Substitutions in a minibinder against a DUF3291 protein

A tyrosine on a helix, with other aromatic rings and several lysines and arginines for company, marked this site on the DUF3291 domain-containing protein from a Gemmatimonadota bacterium. All structures and binding outcomes here were computed rather than measured.

Target sequence: MPRLAFFTFAILRAPRQHPDSASFLAAIDPTNAAAERAEGFLDQSRVDPDTGRHSWGEPVLPSFVAPDDAPQVTRSLSLWQDLETVFAYAYGGQHAESLRQRKAWFRPPEWPSYVAWWVDETHQPTWDEAVTKLERLHAMGSTPAAFTFKQAFDAEGRPTEVERHRVKRIVEANSGDE

Starting 72-residue minibinder: MEERIRAVVEEDGISVEDALDEARSFDRPGGPPIIFFSTLSQDFIDLLMDEEARKEMIEYLERERERQRRRR

The binder began with F26 against target Y91 and a hydrophobic loop, P33 to F37, spread across the site. Its D18, D21, E22 and D46 formed salt bridges with basic target residues. Each design was made from the best binder so far, the template, and substitutions always refer to the binder.

1. Following G30V/R54I, predicted binding was reduced. Binder G30 had made a backbone hydrogen bond with target S113, while R54 in helix 4 sat near the like charge of target K150. The variant could not be placed reliably. Valine may have strained the loop, outweighing any relief of repulsion.

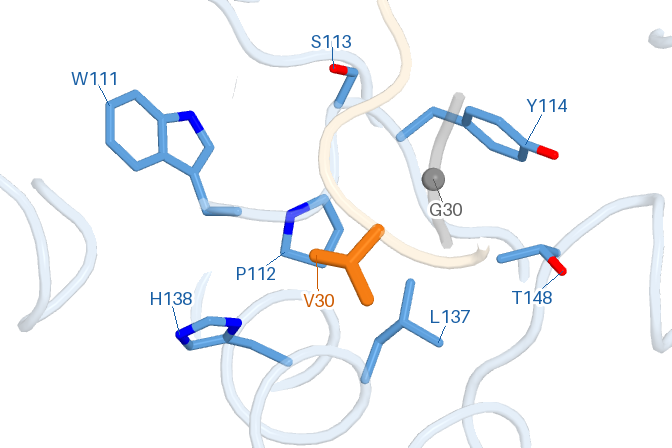
G30V overlaid on the template pose near target S113 and Y114, with the old side chain gray, the new orange and target residues blue. The close-ups each come from a single predicted structure, whose polar contacts are dashed; the text counts only contacts that most of the models share.

2. The predicted change in binding for I35L/F37L was negligible, and the template stayed. In the binder loop, L35 kept target F106 and added T8, while position 37 traded target T31 for A90. These positions seemed to tolerate some hydrophobic exchange.

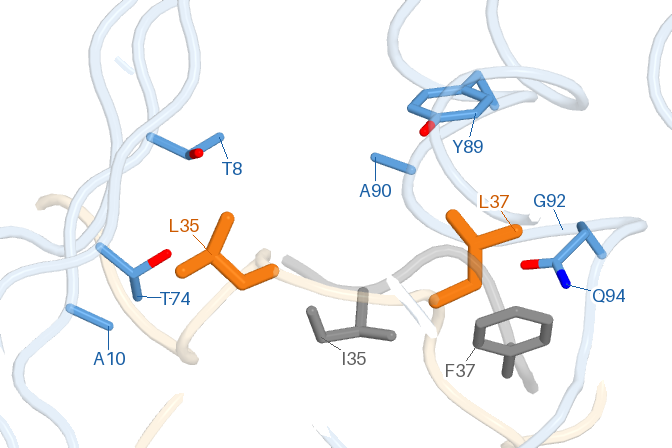
I35L/F37L with target T8, Y89 and A90.

3. Had D27H/F37I been adopted, predicted binding would have fallen far below the template's. Binder D27 in helix 2 had hydrogen-bonded through its backbone to target K150, and loop residue F37 had touched target T31. No dependable pose emerged, so losing an acid near lysine and adding a beta-branched residue both remained possible causes.

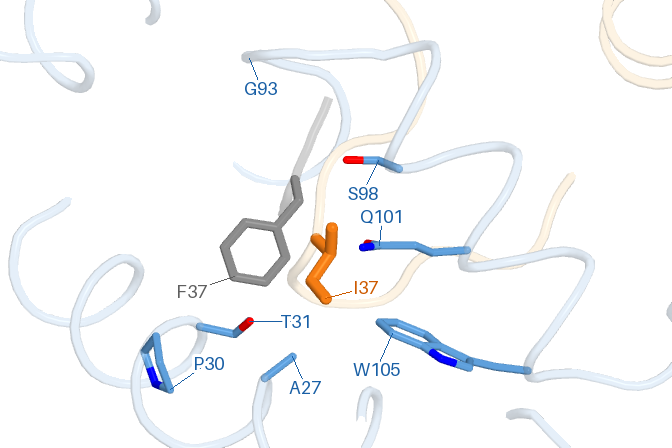
F37I with target T31, S98 and W105.

4. Set against the template, T39S/Q42D was predicted to bind less well. Binder T39 in the loop had only grazed the target, whereas Q42 in helix 3 had hydrogen-bonded to target R164. Aspartate might have been too short despite its suitable charge, but the pose was too uncertain to tell.

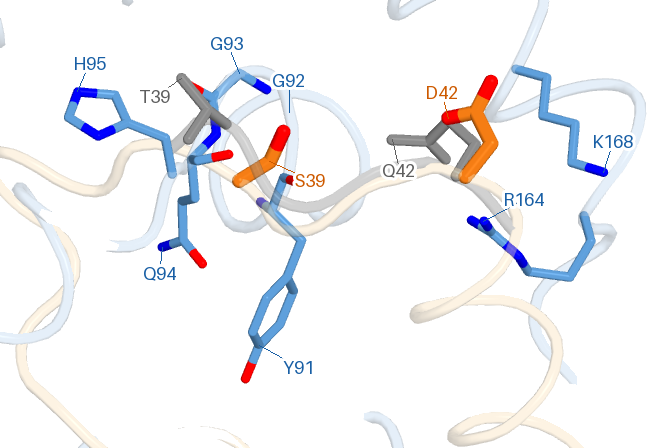
T39S/Q42D overlaid on the template pose near target H95 and R164.

5. After G31A/T39S, modelled binding dropped sharply, leaving no trustworthy pose. The backbone of binder G31 had hydrogen-bonded to target S113. Glycine permits turns that alanine resists, which may have mattered, although the two loop substitutions were not separated.

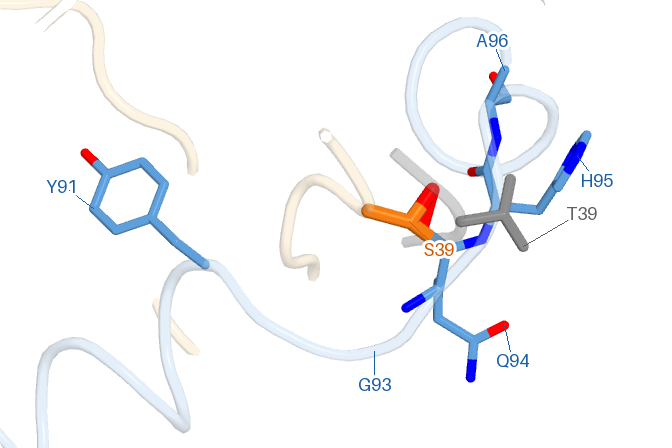
T39S with target H95 and A96.

6. For F26L/I34L, the computed change in binding was a large decrease. Binder F26 had rested on target Y91, and binder I34 on target F6 and Y114. The new placement was unreliable, but removing a ring and moving a branch point plausibly spoiled the hydrophobic fit.

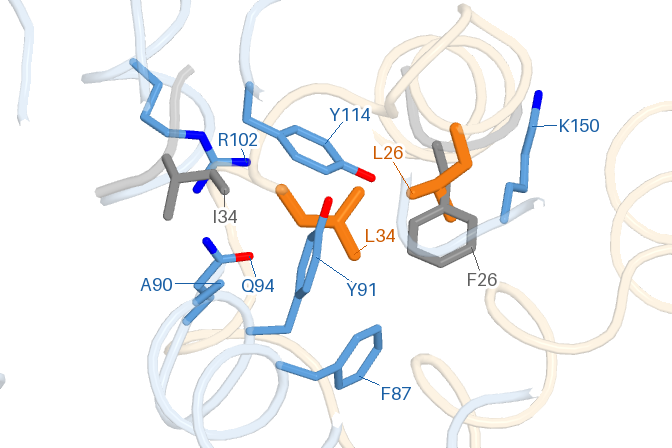
F26L/I34L overlaid on the template pose near target Y91 and Y114.

7. Had Q42S/D46R gone ahead, the template would have remained the better predicted binder. In helix 3, Q42 had hydrogen-bonded to target R164, and binder D46 had paired with target R164 and K168. The pose was unresolved, though arginine would presumably be repelled there and serine might fall short.

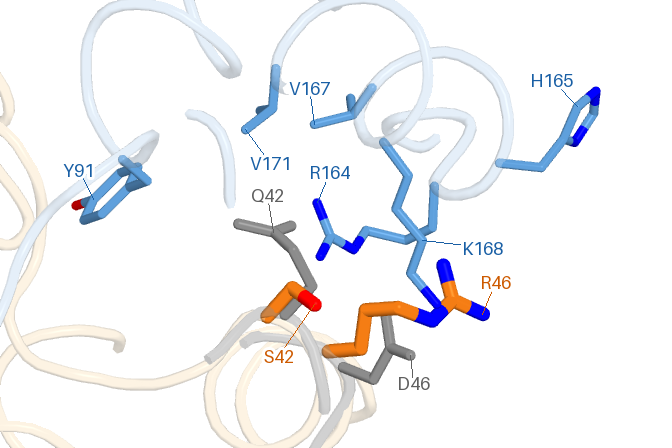
Q42S/D46R overlaid on the template pose near target R164 and K168.

8. Compared with the template, D21E/I45L was far inferior in predicted binding. Binder D21 in helix 2 had paired with target K103, and I45 in helix 3 had leaned on target F87 and R164. Both substitutions were conservative, and without a credible pose the contacts did not explain so large a loss.

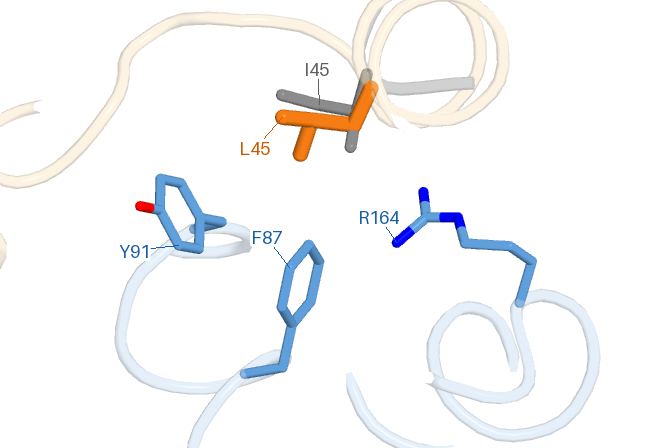
I45L with target F87, Y91 and R164.

9. Following F26W/P29F, predicted binding was enhanced, and this became the template. In helix 2, W26 kept target Y91 and also reached F87 and F149. Binder P29 had scarcely met the target, whereas F29 lay along target P109, E110, W111 and P112. Both larger side chains probably buried more surface, though neither could be credited alone.

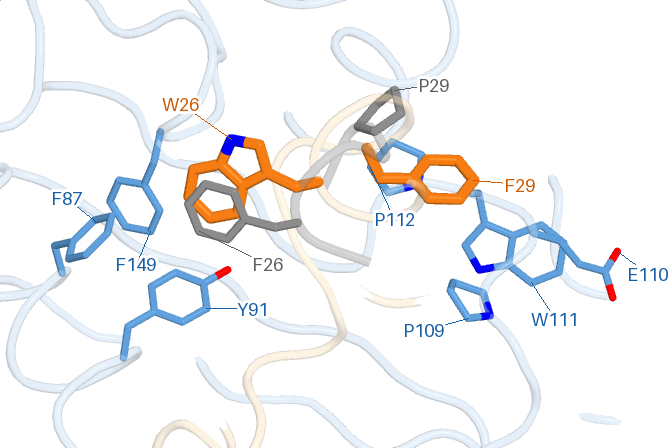
F26W/P29F with target F87, Y91, W111 and P112.

10. The predicted effect of S15K/D46E was a steep decrease in binding. Binder loop position 15, previously without a steady contact, now brought a positive charge near target R100. Binder E46 kept the salt bridge to target K168 but lost R164. Both changes appeared to worsen the charge match.

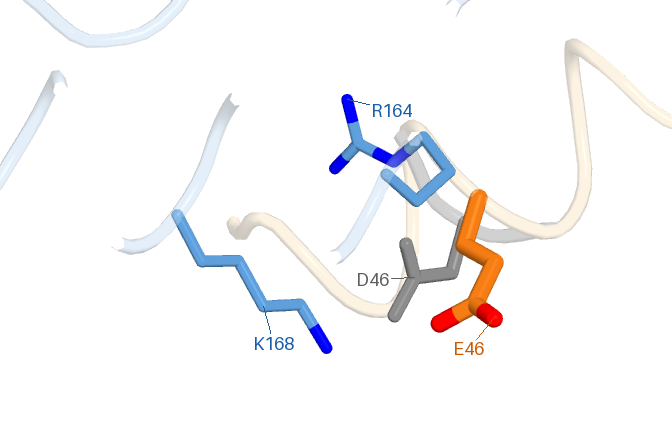
D46E with target R164 and K168.

11. Adopting F29N/Q42F would have weakened predicted binding. Binder N29 gave up the packing along target P109 to P112. Binder F42 found contacts including target V167 and V171 but lost the hydrogen bonds to target R164 and the Y91 backbone. The new packing apparently did not repay these losses.

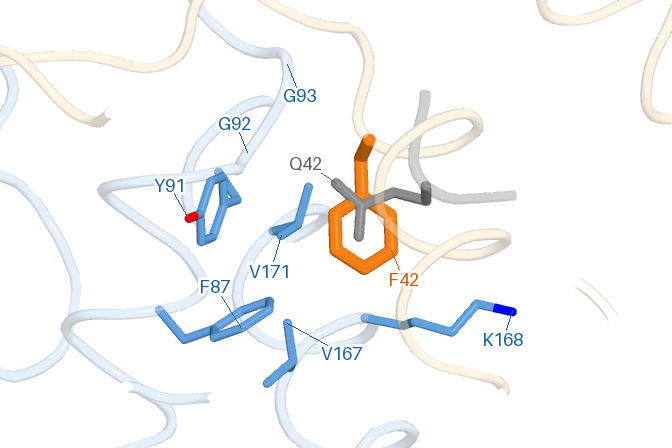
Q42F with target G92, V167, K168 and V171.

12. Against the template, S15T/G30K was predicted to bind far worse and could not be positioned with confidence. Binder S15 had lacked a stable partner, while the G30 backbone had hydrogen-bonded to target Y114. As with valine earlier, a side chain at 30 may have disturbed the loop.

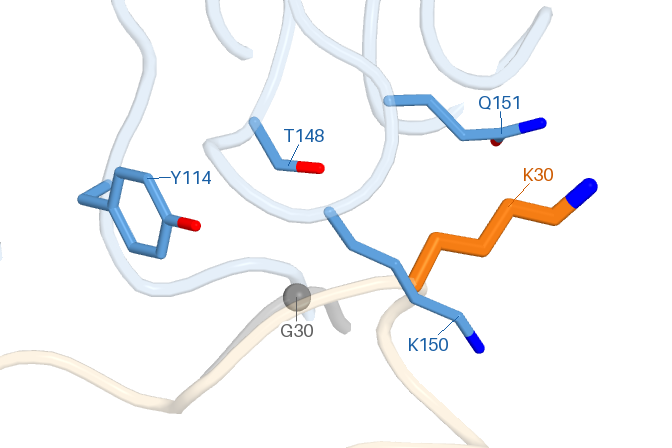
G30K with target Y114, T148 and K150.

13. With P33T/I45Q, modelled binding was reduced. In the binder loop, T33 touched target P109 and made a backbone hydrogen bond to S113. Binder Q45 bonded to the target Y91 backbone but lost packing against F87 and R164. New polar contacts seemed a poor exchange for proline's rigidity and isoleucine's hydrophobic surface.

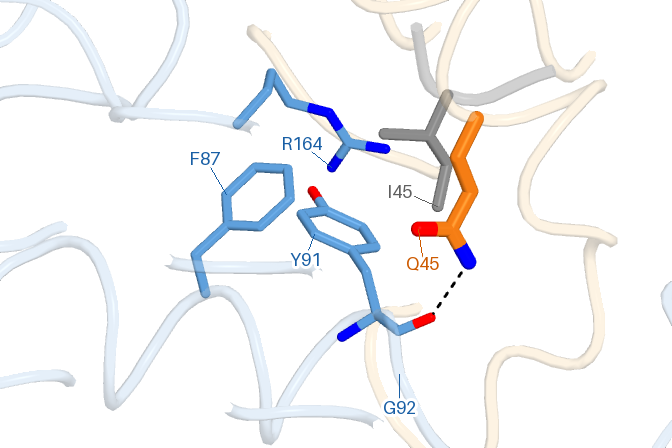
I45Q with target F87, Y91 and R164.

14. The computed change for P32G/I34F was an increase in binding, and both loop substitutions were carried forward. Binder F34 retained target F6, A90, Y91 and Y114 and added F149, while binder G32 largely released target Y91 and R102. The ring probably filled this aromatic pocket better, perhaps helped by a more flexible backbone.

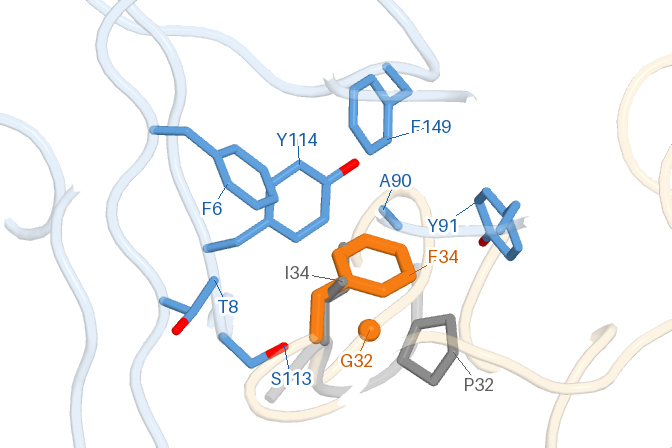
P32G/I34F with target F6, Y91, Y114 and F149.

15. Once T39S/Q68E went in, the template was outperformed in predicted binding and replaced. Binder position 39 exchanged packing against target H95 and S98 for a backbone hydrogen bond with E97, while position 68 in helix 4 had no steady contact before or after. The loop also resettled: binder F34 moved to target R102 and K103, and binder F36 now occupied the aromatic pocket. T39S had appeared in two poorer designs, so any benefit may have depended on the surrounding sequence.

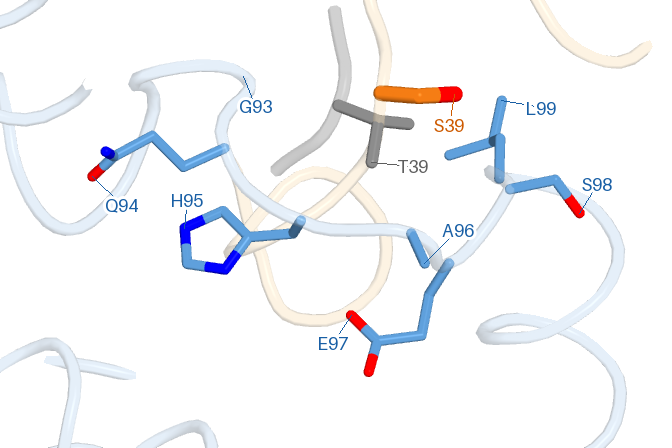
T39S with target H95, E97 and S98.

16. Set against this template, F36Y/Q42F was far inferior in predicted binding. The pose shifted, and binder Y36 lay outside the pocket, against target A27, T31 and W105, with a hydrogen bond to Q94. Binder F42 again forfeited glutamine's hydrogen bonds. The pocket may have disfavored a hydroxyl, but that effect was not isolated.

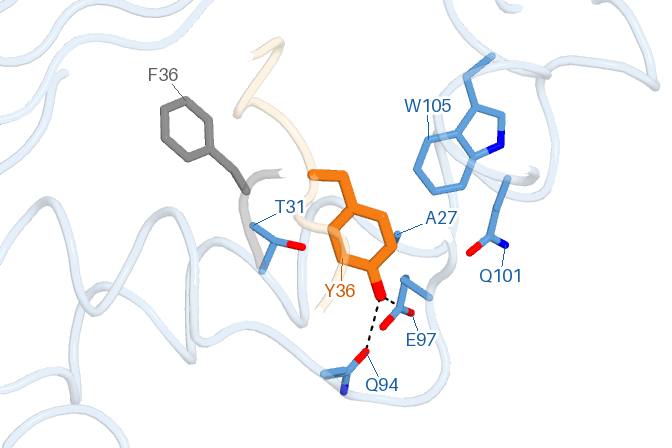
F36Y near target T31, Q94 and W105, with the old binder overlaid on the new pose.

The best binder was design 15, which carried F26W/P29F/P32G/I34F/T39S/Q68E and was predicted to bind far better than the start.

Final sequence: MEERIRAVVEEDGISVEDALDEARSWDRFGGGPFIFFSSLSQDFIDLLMDEEARKEMIEYLERERERERRRR

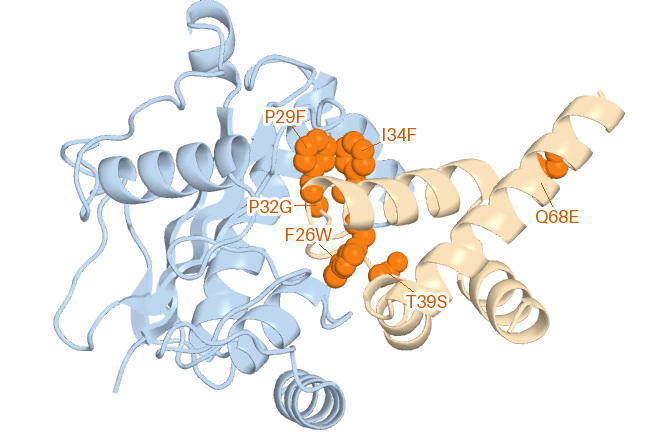
The final complex, with the target pale blue, the binder pale orange and side chains that differ from the start as orange spheres.

Substitutions came in pairs, so single-position preferences remained inferences. The predictions favored an aromatic core on the binder: W26 against target F87 and Y91, F29 along target P109 to P112, F34 beside target R102 and F106, and F36 among target F6, A90, Y91 and Y114. They favored a binder loop that kept G30, G31 and P33, and accepted small residues at 32 and 39. On helix 3 they preferred Q42 for hydrogen bonding, I45 for packing and D46 for pairing with target R164 and K168, while binder D18 and D21 met target K103. They disfavored designs that put positive charge near the target's basic residues, added side chains at binder positions 30 or 31, shrank the rings at 26 or 29, or replaced Q42, I45 or D46, even conservatively.